The binder covered a patch of the phosphate regulon transcriptional regulatory protein PhoB, from Bacteroidota, made up of a helix rich in charged side chains, the partly hydrophobic loop leading into it and the edges of neighboring helices. The binder was a helical miniprotein of 85 residues. All structures and binding changes described here came from computation, and none was measured at the bench.

Target sequence: MFISKIHSIERRLNNDKDLNNLIEIKNITINPEKFEVLNDGNPLVLPRKEFEILYELAKHPGKVYTRDELLDKVWGNDIYVGERTIDVHIRKLREKLGNDLIQTIKGIGYKINA

Starting binder: SFKEAEKEFEKYLKKNPDNPEADAALYFVITLIEKNYIDEARKMFNKYVKDKKKALKEVKKLAKDEDDEDVKEALESFIKAIEAQ

Folding the sequences together gives this model.
């Protein structure tokens, strides 16, 4: 059926788009559409804010994000937490992912090592 | 005041529904310390933080790595207050 073939093609294109949105850095795979993280191929469950911080850093490897930028992007304009909340979340990410992925830039903020 | 801090904590919980209450309490305590509301932070810690030993350990790690002298002093003052009680 011609219409059935068109729908099948549309589903494949959408699946390819999901695969093309994956971020792979070192041993980590991030799927932002599914909120999934694989560490050495193994599923890793992250609290929402830890995932959102990781994803923000991963979008621009090598870019240094200030604590205030991360607060704004992850918590938004109605922020009830101070900048040191970012430091706690980064520590928790390091506990789960190791110390080599996220670099501290003293006095400035954080980046992901490409 | 502590009562005002409790009202702000409740607002924080509503704005952050995906954050477990135990983690939320610690993050809010750290925010109070950063703003130098040490007595409110101590009372909030005592009332809402369930694993106090783990939480205090996190605060000590923050203080060790802190570059801002005013924030470092506030963190250390909080630690001292908790350990004295």
């Amino acid at each position: 059926m011609f219409i059935s073939k068109i729908h099948s093609i549309e589903r494949r294109l959408n699946n390819d788009k999901d695969l093309n949105n994956l971020i792979e850095i070192k041993n980590i795979t991030i799927n932002p559409e599914k909120f999934e993280v694989l560490n050495d191929g193994n599923p890793l469950v992250l609290p929402r804010k830890e995932f959102e911080i990781l994803y923000e850093l991963a979008k621009h490897p090598g870019k240094v994000y200030t604590r205030d930028e991360l607060l704004d992007k992850v918590w938004g304009n109605d922020i009830y937490v101070g900048e040191r909340t970012i430091d706690v979340h980064i520590r928790k990410l390091r506990e789960k992912l190791g110390n080599d992925l996220i670099q501290t830039i003293k006095g400035i903020g954080y980046k992901i090592n490409a | 005041s502590f009562k005002e801090a409790e009202k702000e904590f409740e607002k924080y919980l509503k704005k952050n529904p995906d954050n477990p209450e135990a983690d939320a309490a610690l993050y809010f305590v750290i925010t109070l310390i950063e703003k130098n509301y040490i007595d409110e932070a101590r009372k909030m810690f005592n009332k809402y933080v369930k694993d106090k030993k783990k939480a205090l350990k996190e605060v000590k790690k923050l203080a060790k790595d802190e570059d801002d002298e005013d924030v470092k002093e506030a963190l250390e003052s909080f630690i001292k207050a908790i350990e004295a009680q």

Each design was made from the best one so far, the incumbent, and compared with it. Replacements always refer to the binder.

The first design was T31K. The binder's Thr31, in helix 2, lay against the target's Val81 and Gly82 and hydrogen-bonded to the Gly82 backbone. In simulations of the complex, the variant was predicted to bind far less favorably than the incumbent. No reliable binding arrangement emerged, perhaps because a long, charged lysine could not replace a compact threonine so close to the target's main chain.

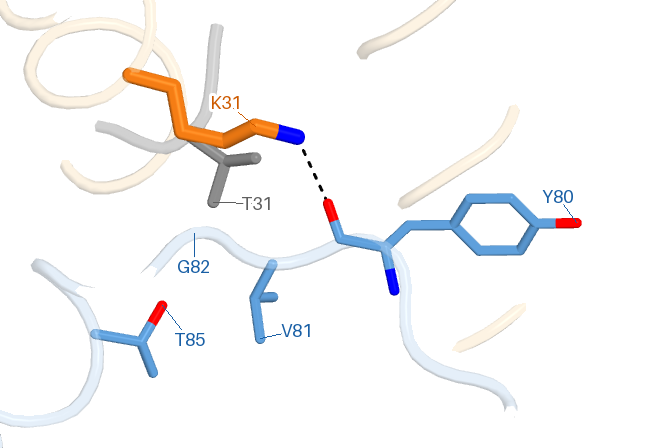
T31K beside target Tyr80, Val81, Gly82 and Thr85, with the old side chain gray, the new one orange and the target's residues blue. Throughout, dashed lines are the polar contacts of just the one model drawn; some don't hold up in repeat predictions, and the text doesn't count them.

E58K reversed a charge in helix 4, where Glu58 formed a salt bridge with the target's Arg91 and sat near its like-charged Glu95. The predicted consequence was much worse binding. The binder's placement became uncertain, plausibly because an attraction to Arg91 had turned into repulsion.

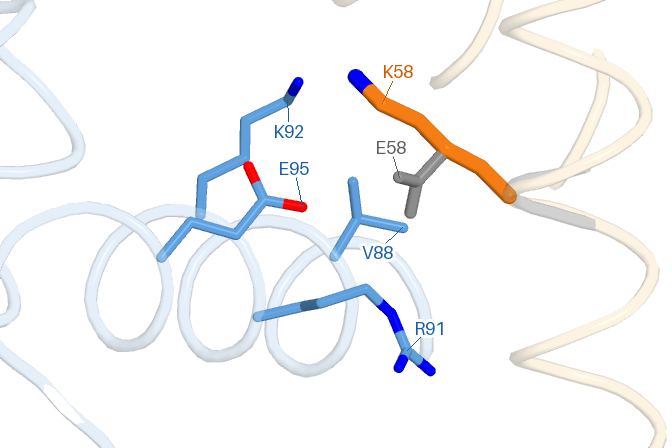
E58K, laid onto the incumbent's pose, with target Val88, Arg91, Lys92 and Glu95.

D65L replaced another helix 4 partner of the target's Arg91, the salt-bridging Asp65. The takeaway was that modelled binding deteriorated sharply. No dependable complex was found. Leucine cannot pair with arginine, though the lost charge and the added hydrophobic bulk could not be separated as causes.

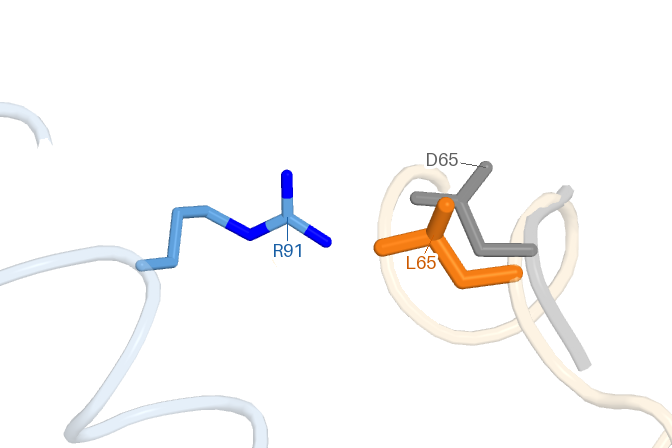
D65L, laid onto the incumbent's pose, with target Arg91.

E58Q exchanged Glu58, with its bridge to the target's Arg91, for an amide of nearly the same shape. With it in place, the binder was predicted to fall far short of the incumbent, and its position was again unresolved. This suggested that the negative charge itself mattered here.

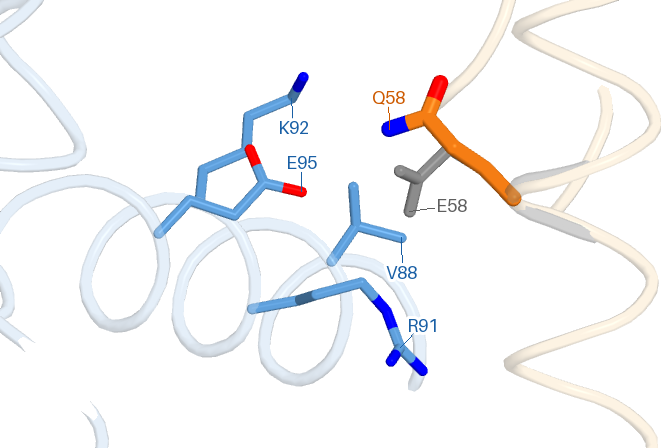
E58Q, laid onto the incumbent's pose, with target Val88, Arg91, Lys92 and Glu95.

K57E/K61F changed two lysines in helix 4. Lys57 had no steady contact with the target, while Lys61 rested on the target's Arg91. Taken together, the replacements were expected to give tighter binding, and this design became the incumbent. Phe61 lay against Arg91, and Glu57 made no steady contact. The binder's Asp67 gained a hydrogen bond to the backbone of target Gly107, while Asp65 lost its bridge, which was evidently dispensable in this setting. Less positive charge near Arg91 and a ring to lie against it could both have helped, but this design could not divide the credit.

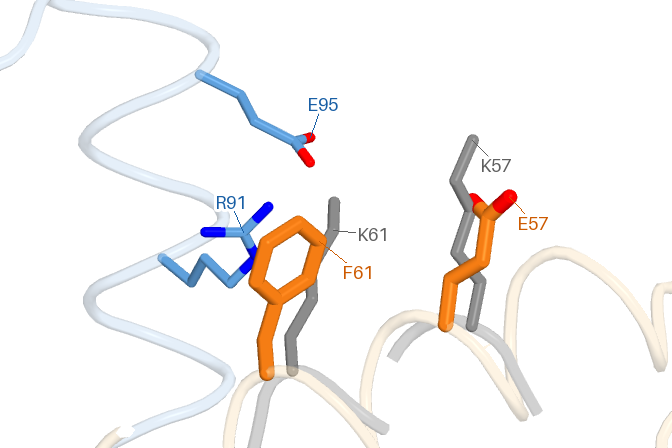
K57E/K61F with target Arg91 and Glu95.

D23N neutralized Asp23 in helix 2, which in the new incumbent formed a salt bridge with the target's Lys92. For predicted binding, it was very harmful. The model could not place the binder with confidence, possibly because Lys92 had been left without an acidic partner.

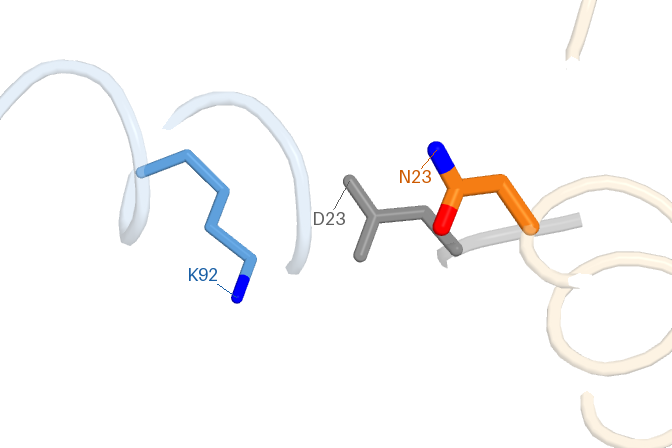
D23N with target Lys92.

I30T/F61I shrank Ile30 in helix 2, which leaned on the target's Arg84, and removed the ring that lay against its Arg91. The variant was computed to bind less favorably than the incumbent. Thr30 only grazed target Thr85 and Val88, while Ile61 still met Arg91. The binder's contacts with the target loop also shifted, loosening at Tyr80 and Val81. Reduced nonpolar surface at either position could have been responsible.

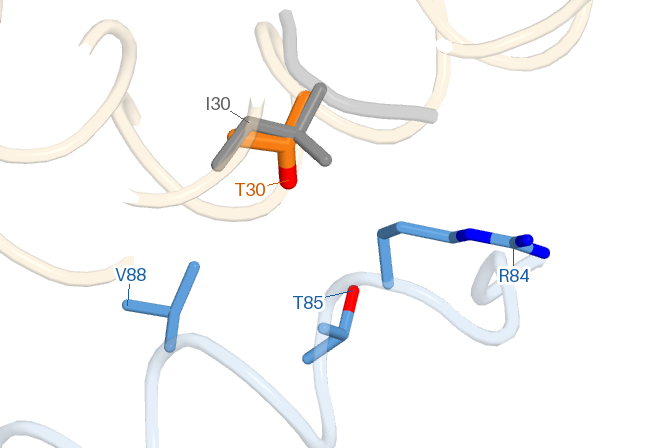
I30T, from I30T/F61I, with target Arg84, Thr85 and Val88.

E34R altered Glu34 in helix 2, which touched the target's Gly82 and Arg84 and hydrogen-bonded to the backbone of its Glu83 and Arg84. Computed binding worsened greatly, and no trustworthy arrangement remained. Exposed backbone NH groups at the start of a helix welcome a carboxylate. Arginine could not accept their hydrogen bonds and would probably have repelled Arg84 too.

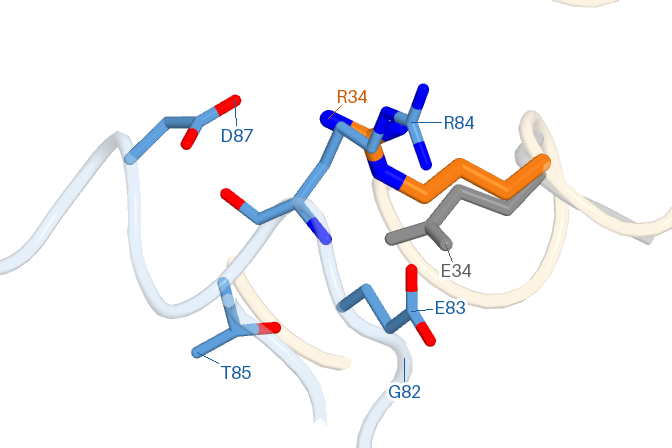
E34R, laid onto the incumbent's pose, with target Gly82, Glu83, Arg84, Thr85 and Asp87.

Y27M replaced Tyr27 in helix 2, which contacted the target's Thr85, Val88 and His89 and hydrogen-bonded to the histidine. Here the prediction was that binding improved, and the design became the incumbent. Met27 kept Thr85 and reached target Trp75 and Val81. In helix 1, the binder's Tyr12 traded target Tyr80 and Val81 for Ile79 and Trp75, gaining a hydrogen bond to the tryptophan. A flexible methionine probably fitted this hydrophobic patch better than a rigid ring.

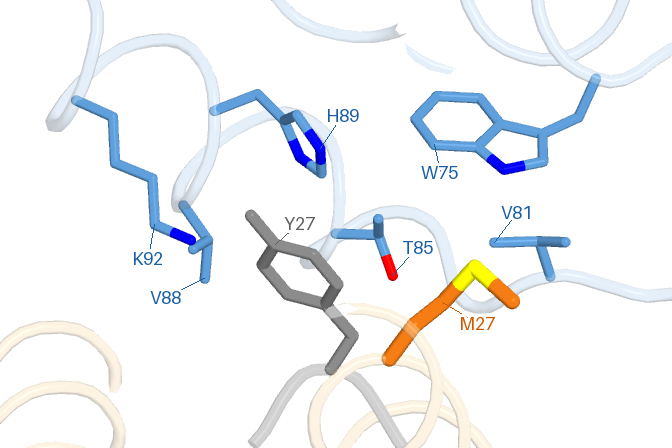
Y27M with target Trp75, Val81, Thr85, Val88, His89 and Lys92.

Y12F/E58A removed the hydroxyl of Tyr12, which contacted the target's Trp75 and Ile79, along with the carboxylate that bridged to its Arg91. The modelled binder greatly underperformed the incumbent and had no well-defined position. Given the earlier replacements of Glu58, the lost charge might have been enough, so the value of the hydroxyl remained unknown.

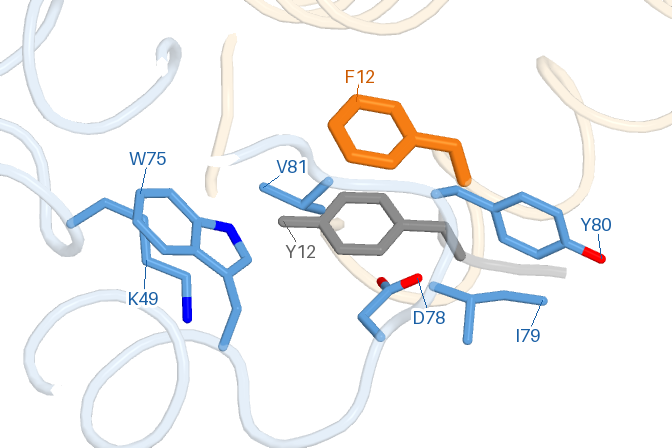
Y12F, from Y12F/E58A, with target Lys49, Trp75, Asp78, Ile79, Tyr80 and Val81.

N19W enlarged Asn19, a residue in the loop after helix 1 that brushed the target's Lys49 and Trp75. On its own, it was predicted to weaken binding. Trp19 lay against target Pro47 and Arg48, but the binder's Tyr12 lost its hydrogen bond to Trp75. The bulky ring may have gained its contacts by disturbing a better fit nearby.

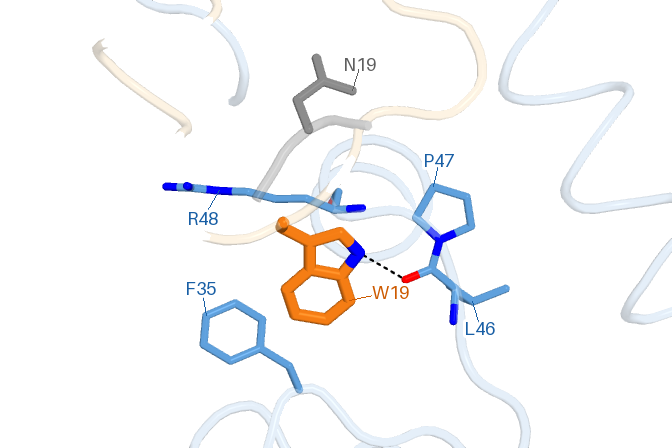
N19W, with the old binder laid onto the new pose, beside target Phe35, Leu46, Pro47 and Arg48.

K35W/E58Q changed Lys35 in helix 2, which rested on the target's Tyr80, and neutralized the Glu58 bridge to its Arg91. The pair was highly detrimental to predicted binding, leaving no credible complex. E58Q alone had done the same in the starting binder, so little could be learned about Trp35.

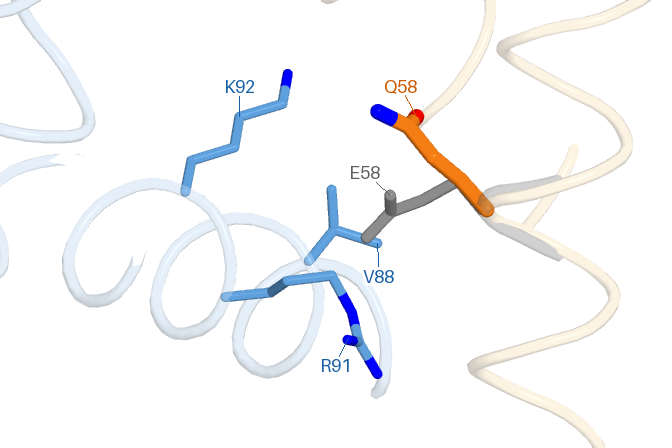
E58Q, from K35W/E58Q, laid onto the incumbent's pose, with target Val88, Arg91 and Lys92.

E58D shortened Glu58, still paired with the target's Arg91, by one methylene. The variant was predicted to bind more favorably, and it became the incumbent. Asp58 bridged to both Arg91 and Lys92 and touched the target's Val88. The binder's Asp23 gave up its own bridge to Lys92, and its Lys54 gained one with target Glu95, although it also came near the two basic residues. The shorter side chain apparently kept the needed charge and placed it where it served two partners.

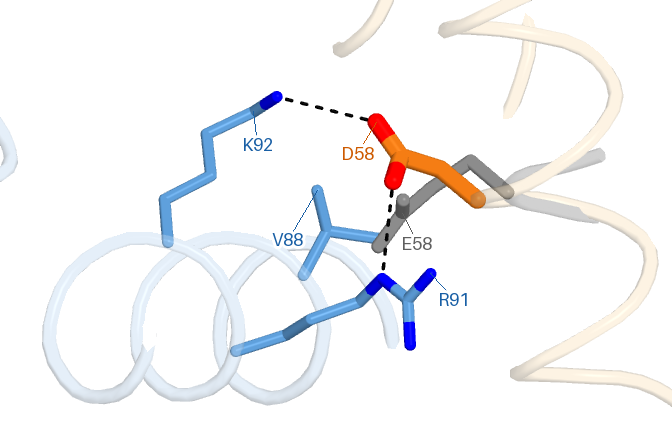
E58D with target Val88, Arg91 and Lys92.

E57I replaced Glu57 in helix 4, which had only a glancing contact with the target's Arg91. Predicted binding worsened markedly. Ile57 was just as peripheral, while more distant contacts were lost, including the bridge from the binder's Lys15 to target Asp78. The local contacts did not explain so large an effect, although negative charge near this basic surface may have helped at a distance.

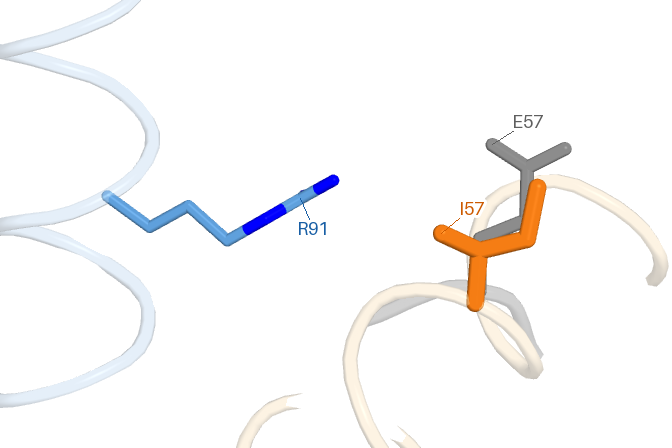
E57I with target Arg91.

F28M replaced Phe28 in helix 2, which lay against the target's Ile79. Modelled binding held steady, and the incumbent was retained. Met28 made no lasting contact with the target, so the contact with Ile79 seemed to contribute little.

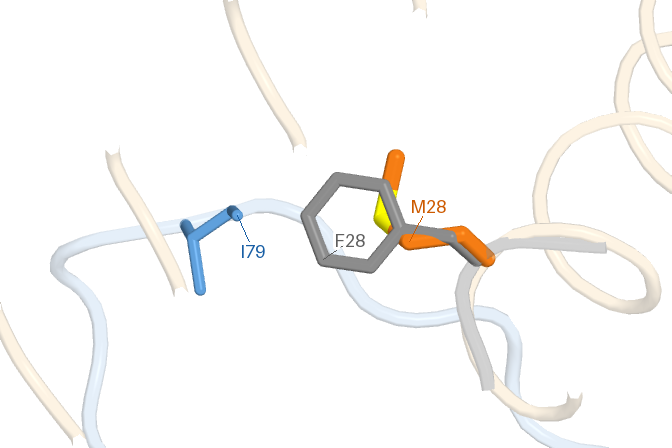
F28M with target Ile79.

F61K returned Phe61, lying against the target's Arg91, to its original lysine. With this reversion, the binder was predicted to trail the incumbent by a wide margin. Lys61 still touched Arg91, but the binder's Asp58 lost target Val88, and its Asp67 lost a salt bridge with target Lys106. This isolated position 61 and supported a real role for phenylalanine, which probably offered the arginine a flat, uncharged face where lysine brought a like charge.

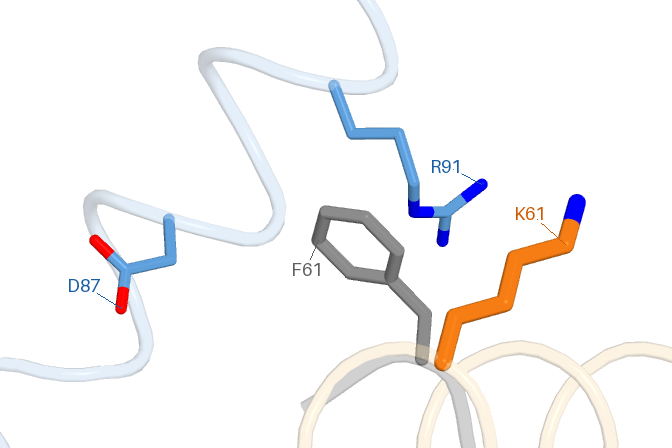
F61K with target Asp87 and Arg91.

K35Q replaced Lys35, whose side chain rested on the target's Tyr80. By itself, it was expected to bind less tightly than the incumbent. Gln35 still touched Tyr80, so the contacts offered no clear explanation. An attraction between the lysine's positive charge and the aromatic ring may have been lost.

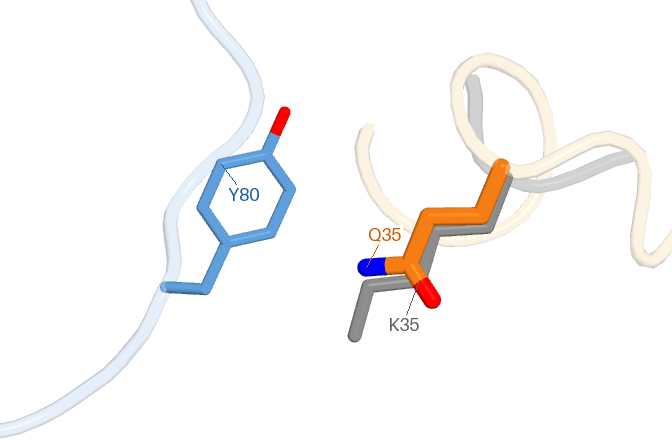
K35Q with target Tyr80.

F28M/L62I combined the replacement beside the target's Ile79 with a change to Leu62 in helix 4, which contacted the target's Arg84, Asp87 and Val88. For predicted binding, the pair was inconsequential, and the incumbent stayed. Met28 again lacked a steady contact, while Ile62 kept all of leucine's partners, although the binder's Asp58 slipped off Val88. Since F28M alone had also been neutral, position 62 appeared to accept either branched hydrophobic side chain.

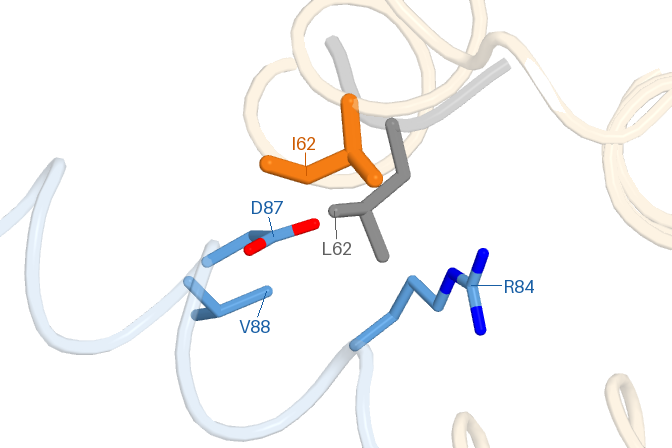
L62I, from F28M/L62I, with target Arg84, Asp87 and Val88.

K54W replaced Lys54 in helix 4, which bridged to the target's Glu95 while sitting near its Arg91 and Lys92. In simulations, the variant was predicted to bind far less favorably than the incumbent. Trp54 found no steady contact with the target. The lost bridge probably outweighed any relief from repulsion, and the large ring supplied nothing in return.

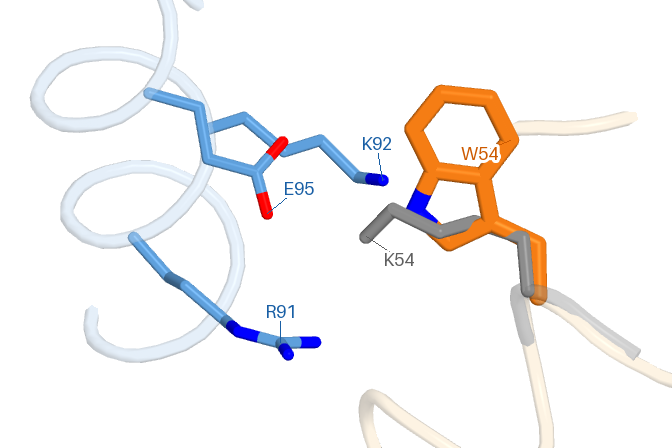
K54W with target Arg91, Lys92 and Glu95.

The best design overall carried Y27M/K57E/E58D/K61F. It was predicted to bind far better than the starting binder, with a confidently modelled interface.

Final binder: SFKEAEKEFEKYLKKNPDNPEADAALMFVITLIEKNYIDEARKMFNKYVKDKKKALEDVKFLAKDEDDEDVKEALESFIKAIEAQ

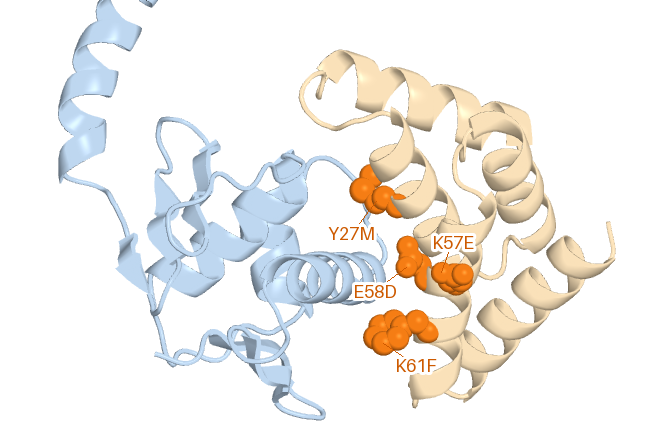
The whole final complex, with the target pale blue, the binder pale orange and the side chains that differ from the start as orange spheres.

Against the target's basic helix, the predictions favored an acid at binder position 58, best of all aspartate, to pair with Arg91 and Lys92, and phenylalanine at 61 to lie against Arg91. They also favored lysine at 54 opposite the target's Glu95, glutamate over isoleucine at 57, and leucine or isoleucine at 62.

Along the target's loop and the start of that helix, they favored methionine at binder position 27 for the patch around Trp75 and Val81, threonine at 31 and glutamate at 34 for backbone hydrogen bonds, and lysine at 35 against Tyr80. The binder's Tyr12 and Ile30 added contacts but were never tested alone, and position 28 tolerated methionine.

The changes to avoid, by these predictions, were positive charge at binder positions 31, 34, 58 or 61, and tryptophan at 19 or 54. Removing the acid at 58 was consistently costly, as was removing those at 23 and 65 in the earlier designs where they formed salt bridges.